A proline on the surface of ribonuclease HII from the Patescibacteria group lay beneath the third helix of a 67-residue minibinder. It belonged to a largely hydrophobic patch on this target, bordered by lysines and glutamates. All structures here were computed, and every verdict on binding came from a prediction about the interface, with nothing measured.

Target sequence: MSKKLRYVVGIDEAGRGPLAGPVFVGAVLVDMKDKHKLKLLKGIKDSKKISQKKREEWSQVLRNNFEYHTSSISNSMIDKIGIQRAVLLGVKRVLRKMKRRPDIVLLDGLLRAPESYKQETIIKGDEKIPAISAASIVAKVGRDKKMVLIHADFPEYGFDRHKGYGTKLHYENIKKNGLSSCHRKTFCVNCINYVNQNETHKGAHPK

Starting binder sequence: SEEEKREIAEMTRIQERRAARIDDPELKANAEKFLRKAKAEPDLETARQYLIIVYFTLLAAGKEFED

Each candidate carried one replacement and was compared with the parent, meaning the best design up to that point.

## Candidate 1: position 4

The binder was modified with tryptophan in place of Glu4, and its predicted affinity for the target fell. Neither side chain made steady contact with the target from this position in the first helix, so the contacts did not explain the decline. The starting design remained the parent.

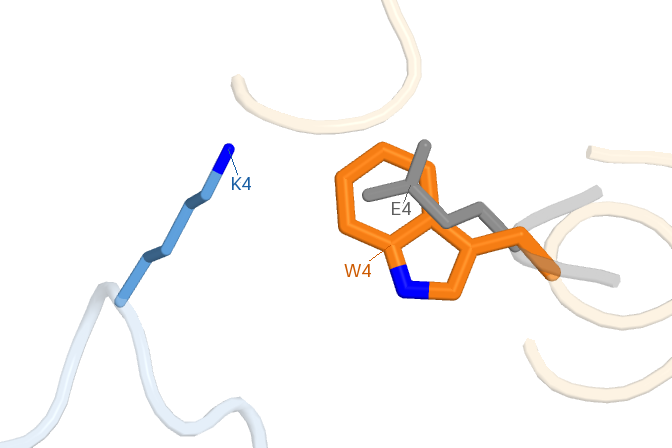
Tryptophan (orange) in place of binder Glu4 (gray), with the target's Lys4 in blue. Only one of the repeated predictions is pictured each time, with dashes for its possible hydrogen bonds; the description keeps to bonds found in a majority of the models.

## Candidate 2: position 30

For leucine in place of the binder's Asn30, the computed binding verdict was favorable. The asparagine, in the second helix, had rested against the target's Lys128. Leucine kept that contact and also reached the target's Ile122, while elsewhere binder Glu45 came against target Leu5.

A lysine has a stretch of hydrocarbon beneath its charged tip, so a lysine and an isoleucine together can offer a fairly nonpolar surface. That surface probably suited leucine better than a polar amide. Leu30 was carried forward.

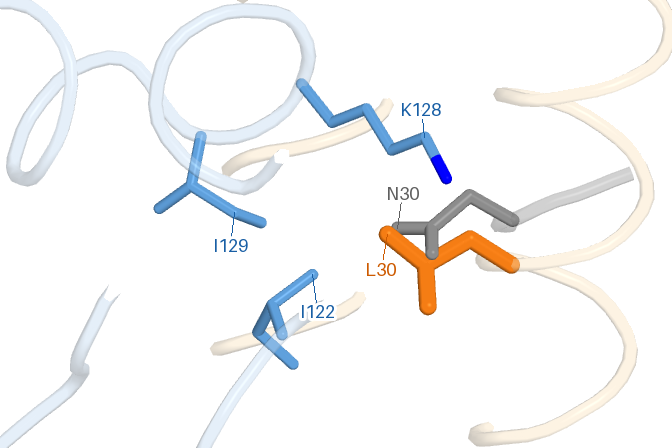
Leucine in place of binder Asn30, with the target's Ile122, Lys128 and Ile129.

## Candidate 3: position 27

The candidate with glutamate in place of Leu27 was predicted to be strongly affinity-lowering. The leucine, in the binder's second helix, had lain against the target's Lys128. Glutamate gave that up for a salt bridge with target Lys45, which also gained packing and a backbone hydrogen bond from binder Ala60. Binder Gln49 picked up target Leu5.

Meanwhile, binder Glu26 lost its salt bridge with target Lys124 and its proximity to target Glu127, and binder Phe34 lost target Ile122. The new contacts apparently could not make up for the lost packing along the second helix. Leu27 stayed.

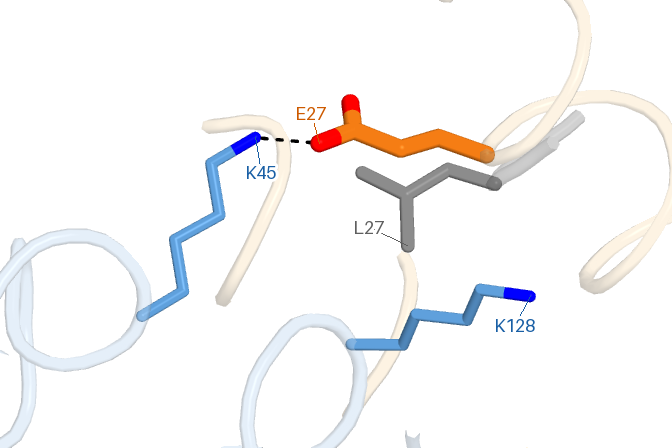
Glutamate in place of binder Leu27, with the target's Lys45 and Lys128.

## Candidate 4: position 27

With tyrosine in place of Leu27, the binder's modelled affinity fell sharply. The candidate could not be placed reliably on the target, so there were no new contacts to compare with leucine's packing on target Lys128. Taken with the glutamate result, this suggested that the position favored a moderately sized aliphatic side chain over a charge or a bulky ring. The parent was unchanged.

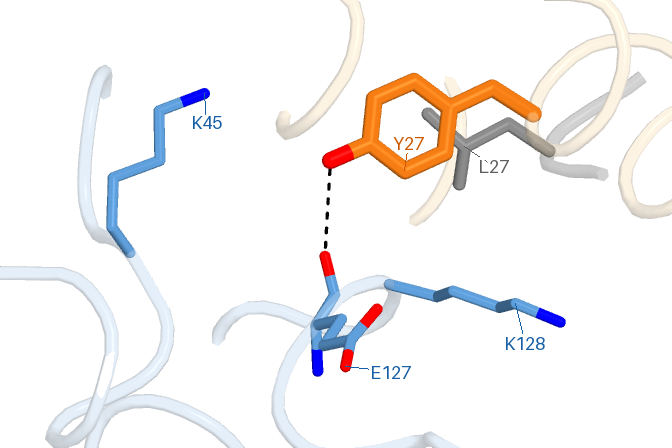
Tyrosine in place of binder Leu27, with the target's Lys45, Glu127 and Lys128.

## Candidate 5: position 56

For valine in place of the binder's Phe56, the predicted binding verdict was strongly unfavorable. From the third helix, the phenylalanine had nestled among the target's Val8, Val30, Met32, Leu106, Ile129, Pro130 and Ala131. The valine candidate gave no trustworthy bound arrangement.

Valine is also hydrophobic, but it is much shorter and less at home in a helix. It probably could not fill the space that the ring had occupied. Phe56 was retained.

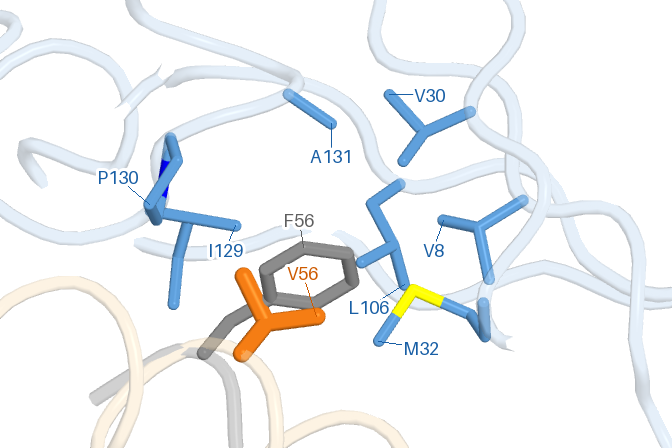
Valine in place of binder Phe56, with the target's Val8, Val30, Met32, Leu106, Ile129, Pro130 and Ala131.

## Candidate 6: position 26

Glutamine in place of the binder's Glu26 was computed to be roughly affinity-preserving. This second-helix glutamate had formed a salt bridge with target Lys124 while sitting near the like charge of target Glu127. Glutamine only grazed the target's Glu127 and Lys128, and binder Glu45 lost its contact with target Leu5. Removing the charge took away both an attraction and a repulsion, which may have cancelled. The parent kept Glu26.

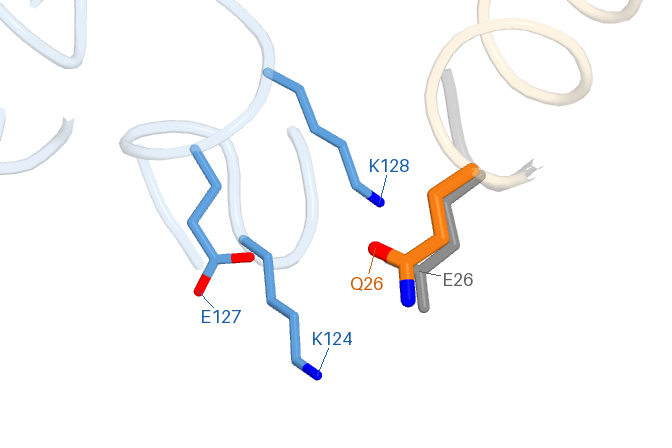
Glutamine in place of binder Glu26, with the target's Lys124, Glu127 and Lys128.

## Candidate 7: position 53

The binder received histidine in place of Ile53, and its expected affinity dropped steeply. The isoleucine, in the third helix, had pressed against the target's Leu106 and Glu120. With histidine, the binder's placement was too uncertain for contacts to be assigned. A flat, polar ring was plausibly a poor substitute for a branched hydrocarbon beside target Leu106, which binder Phe56 also touched. The replacement was dropped.

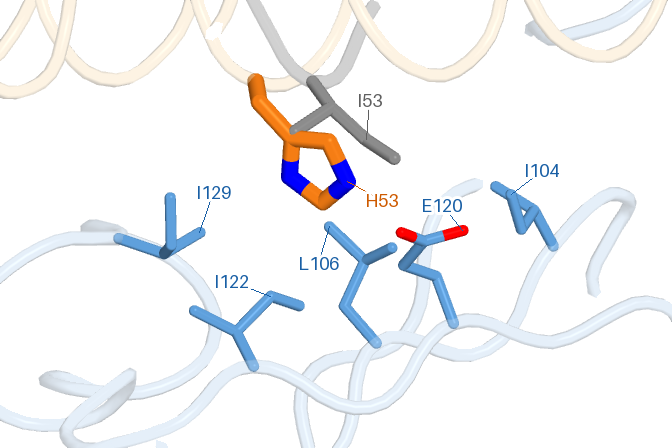
Histidine in place of binder Ile53, with the target's Ile104, Leu106, Glu120, Ile122 and Ile129.

## Candidate 8: position 52

For methionine in place of the binder's Ile52, the modelled binding verdict was unfavorable. In the parent, this third-helix isoleucine touched target Leu5. Methionine kept that contact and extended to the target's Val8 and Met32. Elsewhere, binder Leu30 gained target Ile129 and binder Gln49 gained target Leu5, while binder Phe34 lost target Ile122.

Touching more of the target did not make a better design. Methionine's flexibility or the lost Phe34 contact may have mattered, but the contacts left the cause unclear. Ile52 stayed in the parent.

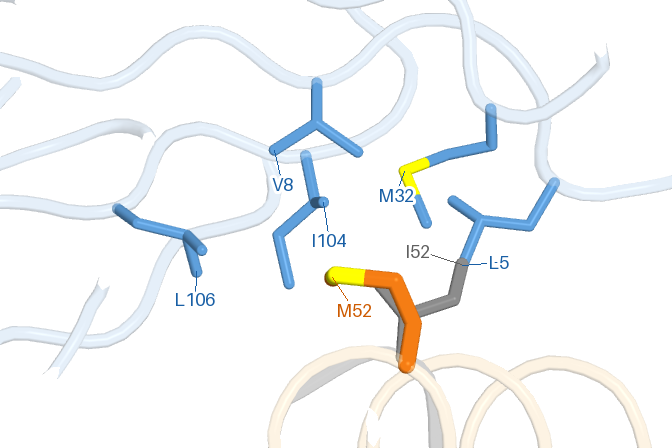
Methionine in place of binder Ile52, with the target's Leu5, Val8, Met32, Ile104 and Leu106.

## Candidate 9: position 48

The candidate with threonine in place of Arg48 was predicted to be affinity-enhancing. The arginine, in the binder's third helix, had leaned on target Ser2. Threonine met both Ser2 and Leu5 of the target, and binder Ile52 gained contacts with the target's Met1 and Ile104.

A small, neutral side chain may have let the helix settle more snugly against the target's N-terminal segment. Shedding a positive charge near that segment's lysines could also have helped. Thr48 joined Leu30 in the new parent.

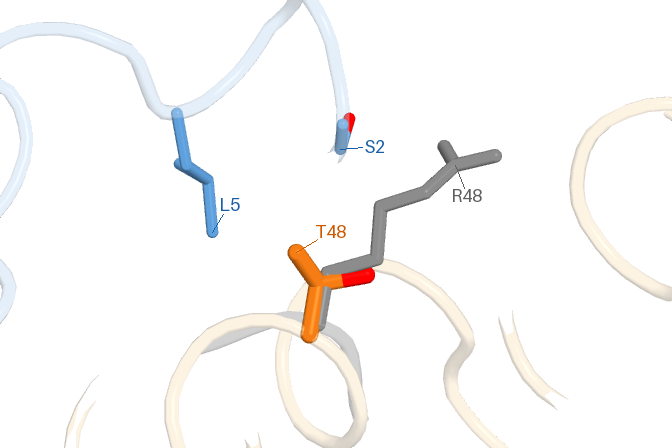
Threonine in place of binder Arg48, with the target's Ser2 and Leu5.

## Candidate 10: position 34

With tyrosine in place of Phe34, the binder's computed affinity held about steady. Both rings lay against the target's Glu120 from the second helix, and tyrosine added a hydrogen bond to it. Such a bond competes with water for both partners, which may explain why it brought no clear gain. Phe34 was kept.

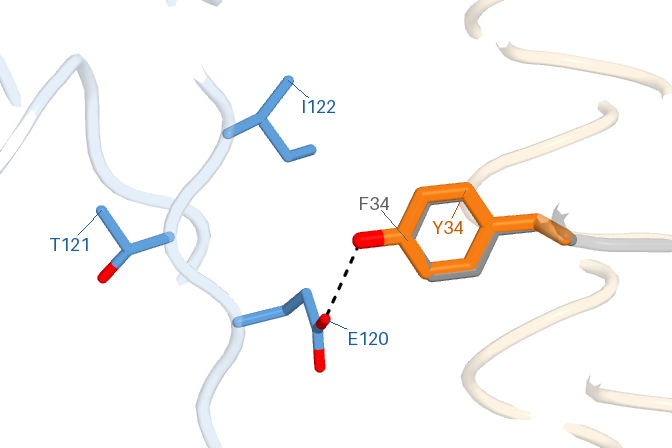
Tyrosine in place of binder Phe34, with the target's Glu120, Thr121 and Ile122.

## Candidate 11: position 49

For methionine in place of the binder's Gln49, the predicted binding verdict was favorable. This third-helix glutamine had touched the target's Ile104 and Lys118 and hydrogen-bonded to the backbone of target Gln119. Methionine gave up that bond and lay along the target's Ile104, Lys118, Gln119 and Glu120.

Target Lys118 exchanged its salt bridge with binder Glu45 for a hydrogen bond with binder Thr46, and binder Ile52 lost the target's Leu5 and Ile104. The broader packing of a nonpolar side chain along the target's strand seemed to outweigh the losses. Met49 was carried forward with Leu30 and Thr48.

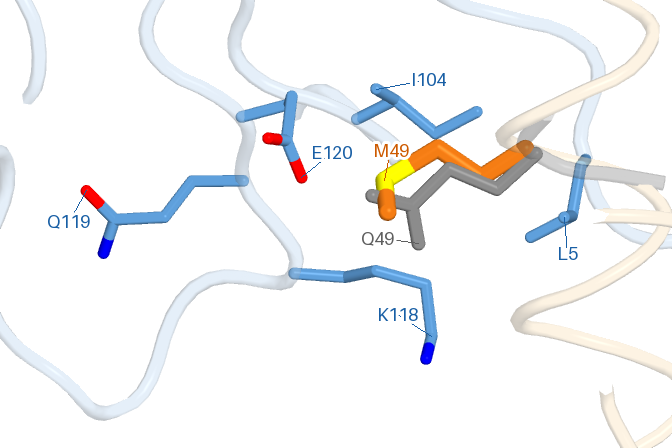
Methionine in place of binder Gln49, with the target's Leu5, Ile104, Lys118, Gln119 and Glu120.

## Candidate 12: position 34

Tyrosine in place of Phe34, now on the parent carrying Met49, was modelled as roughly affinity-preserving. Tyrosine again kept phenylalanine's packing on target Glu120 and added a hydrogen bond to it. The extra bond thus showed no clear advantage on either parent, and the replacement was not adopted.

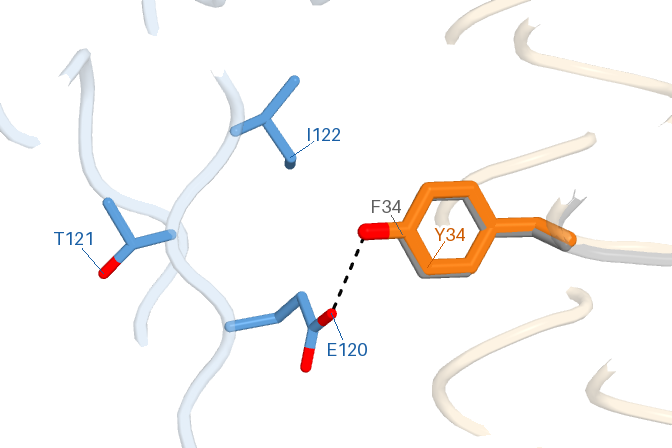
Tyrosine in place of binder Phe34, shown with Glu120, Thr121 and Ile122 of the target.

## Candidate 13: position 37

The binder was given arginine in place of Lys37, and its predicted affinity stayed about the same. The lysine, in the second helix, had no lasting contact with the target, whereas arginine formed a salt bridge with target Glu120. The cost of ordering a long side chain and drawing charges away from water may have offset the attraction. Lys37 remained.

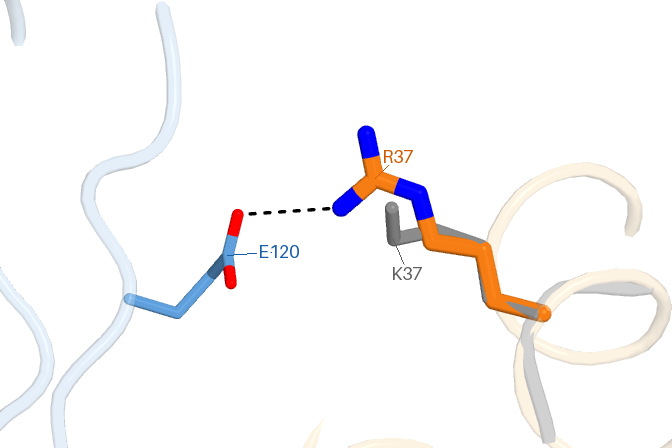
Arginine in place of binder Lys37, with the target's Glu120.

## Candidate 14: position 20

For lysine in place of the binder's Ala20, the computed binding verdict was neutral. Neither residue engaged the target steadily from this position in the first helix, so the added length and charge presumably had little to act on. The parent kept Ala20.

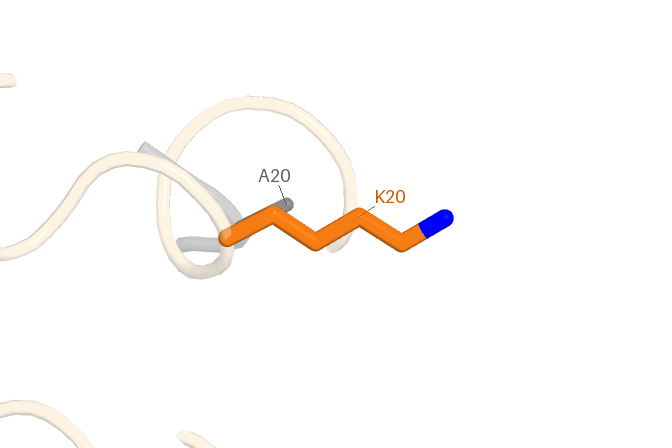
Lysine in place of binder Ala20, with no target residue near enough to be drawn.

## Candidate 15: position 51

The candidate with glutamine in place of Leu51 was predicted to be roughly affinity-preserving. Although the binder's third helix supplied much of the interface, neither leucine nor glutamine kept in contact with the target at this position. That was probably why the change in polarity mattered little. The replacement was not carried forward.

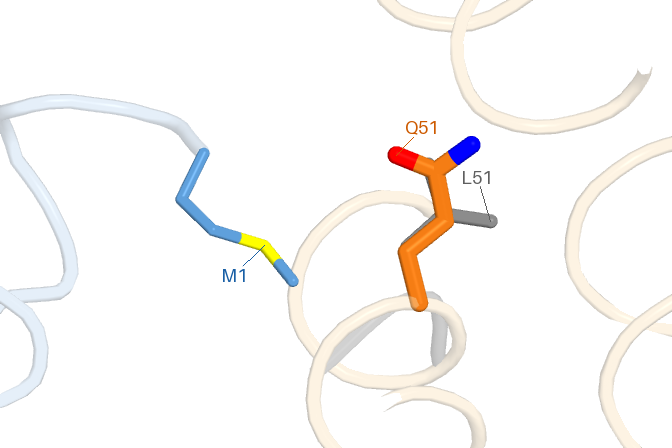
Glutamine in place of binder Leu51, with the target's Met1.

## The resulting design

The best design overall was candidate 11, with leucine in place of Asn30, threonine in place of Arg48 and methionine in place of Gln49. Its predicted binding was far better than that of the starting design, and its interface was modelled with confidence.

Final binder sequence: SEEEKREIAEMTRIQERRAARIDDPELKALAEKFLRKAKAEPDLETATMYLIIVYFTLLAAGKEFED

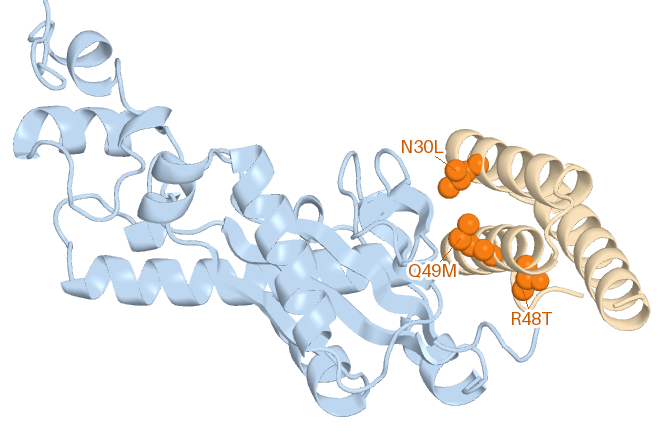
The whole final complex, with the target in pale blue, the binder in pale orange and the side chains that differ from the start as orange spheres.

## What the target favored

The predictions favored a mostly hydrophobic face built from the binder's second and third helices. On the third, they called for a large aromatic side chain at position 56, among the target's Val8, Val30, Met32 and Pro130, and for isoleucines at positions 52 and 53. They preferred a long nonpolar side chain at binder position 49, beside the target's Ile104 and Lys118 to Glu120, and a small neutral one at 48, against the target's N-terminal segment. On the second helix, they favored leucines at positions 27 and 30, both resting on target Lys128 and the latter reaching target Ile122.

Extra polar contacts to target Glu120 from binder positions 34 and 37 brought no clear predicted gain, nor did neutralizing position 26 or changing positions 20 and 51. The predictions disfavored methionine at binder position 52 and tryptophan at 4. They weighed most heavily against shrinking the ring at 56 to valine, putting histidine at 53, and exchanging the leucine at 27 for glutamate or tyrosine.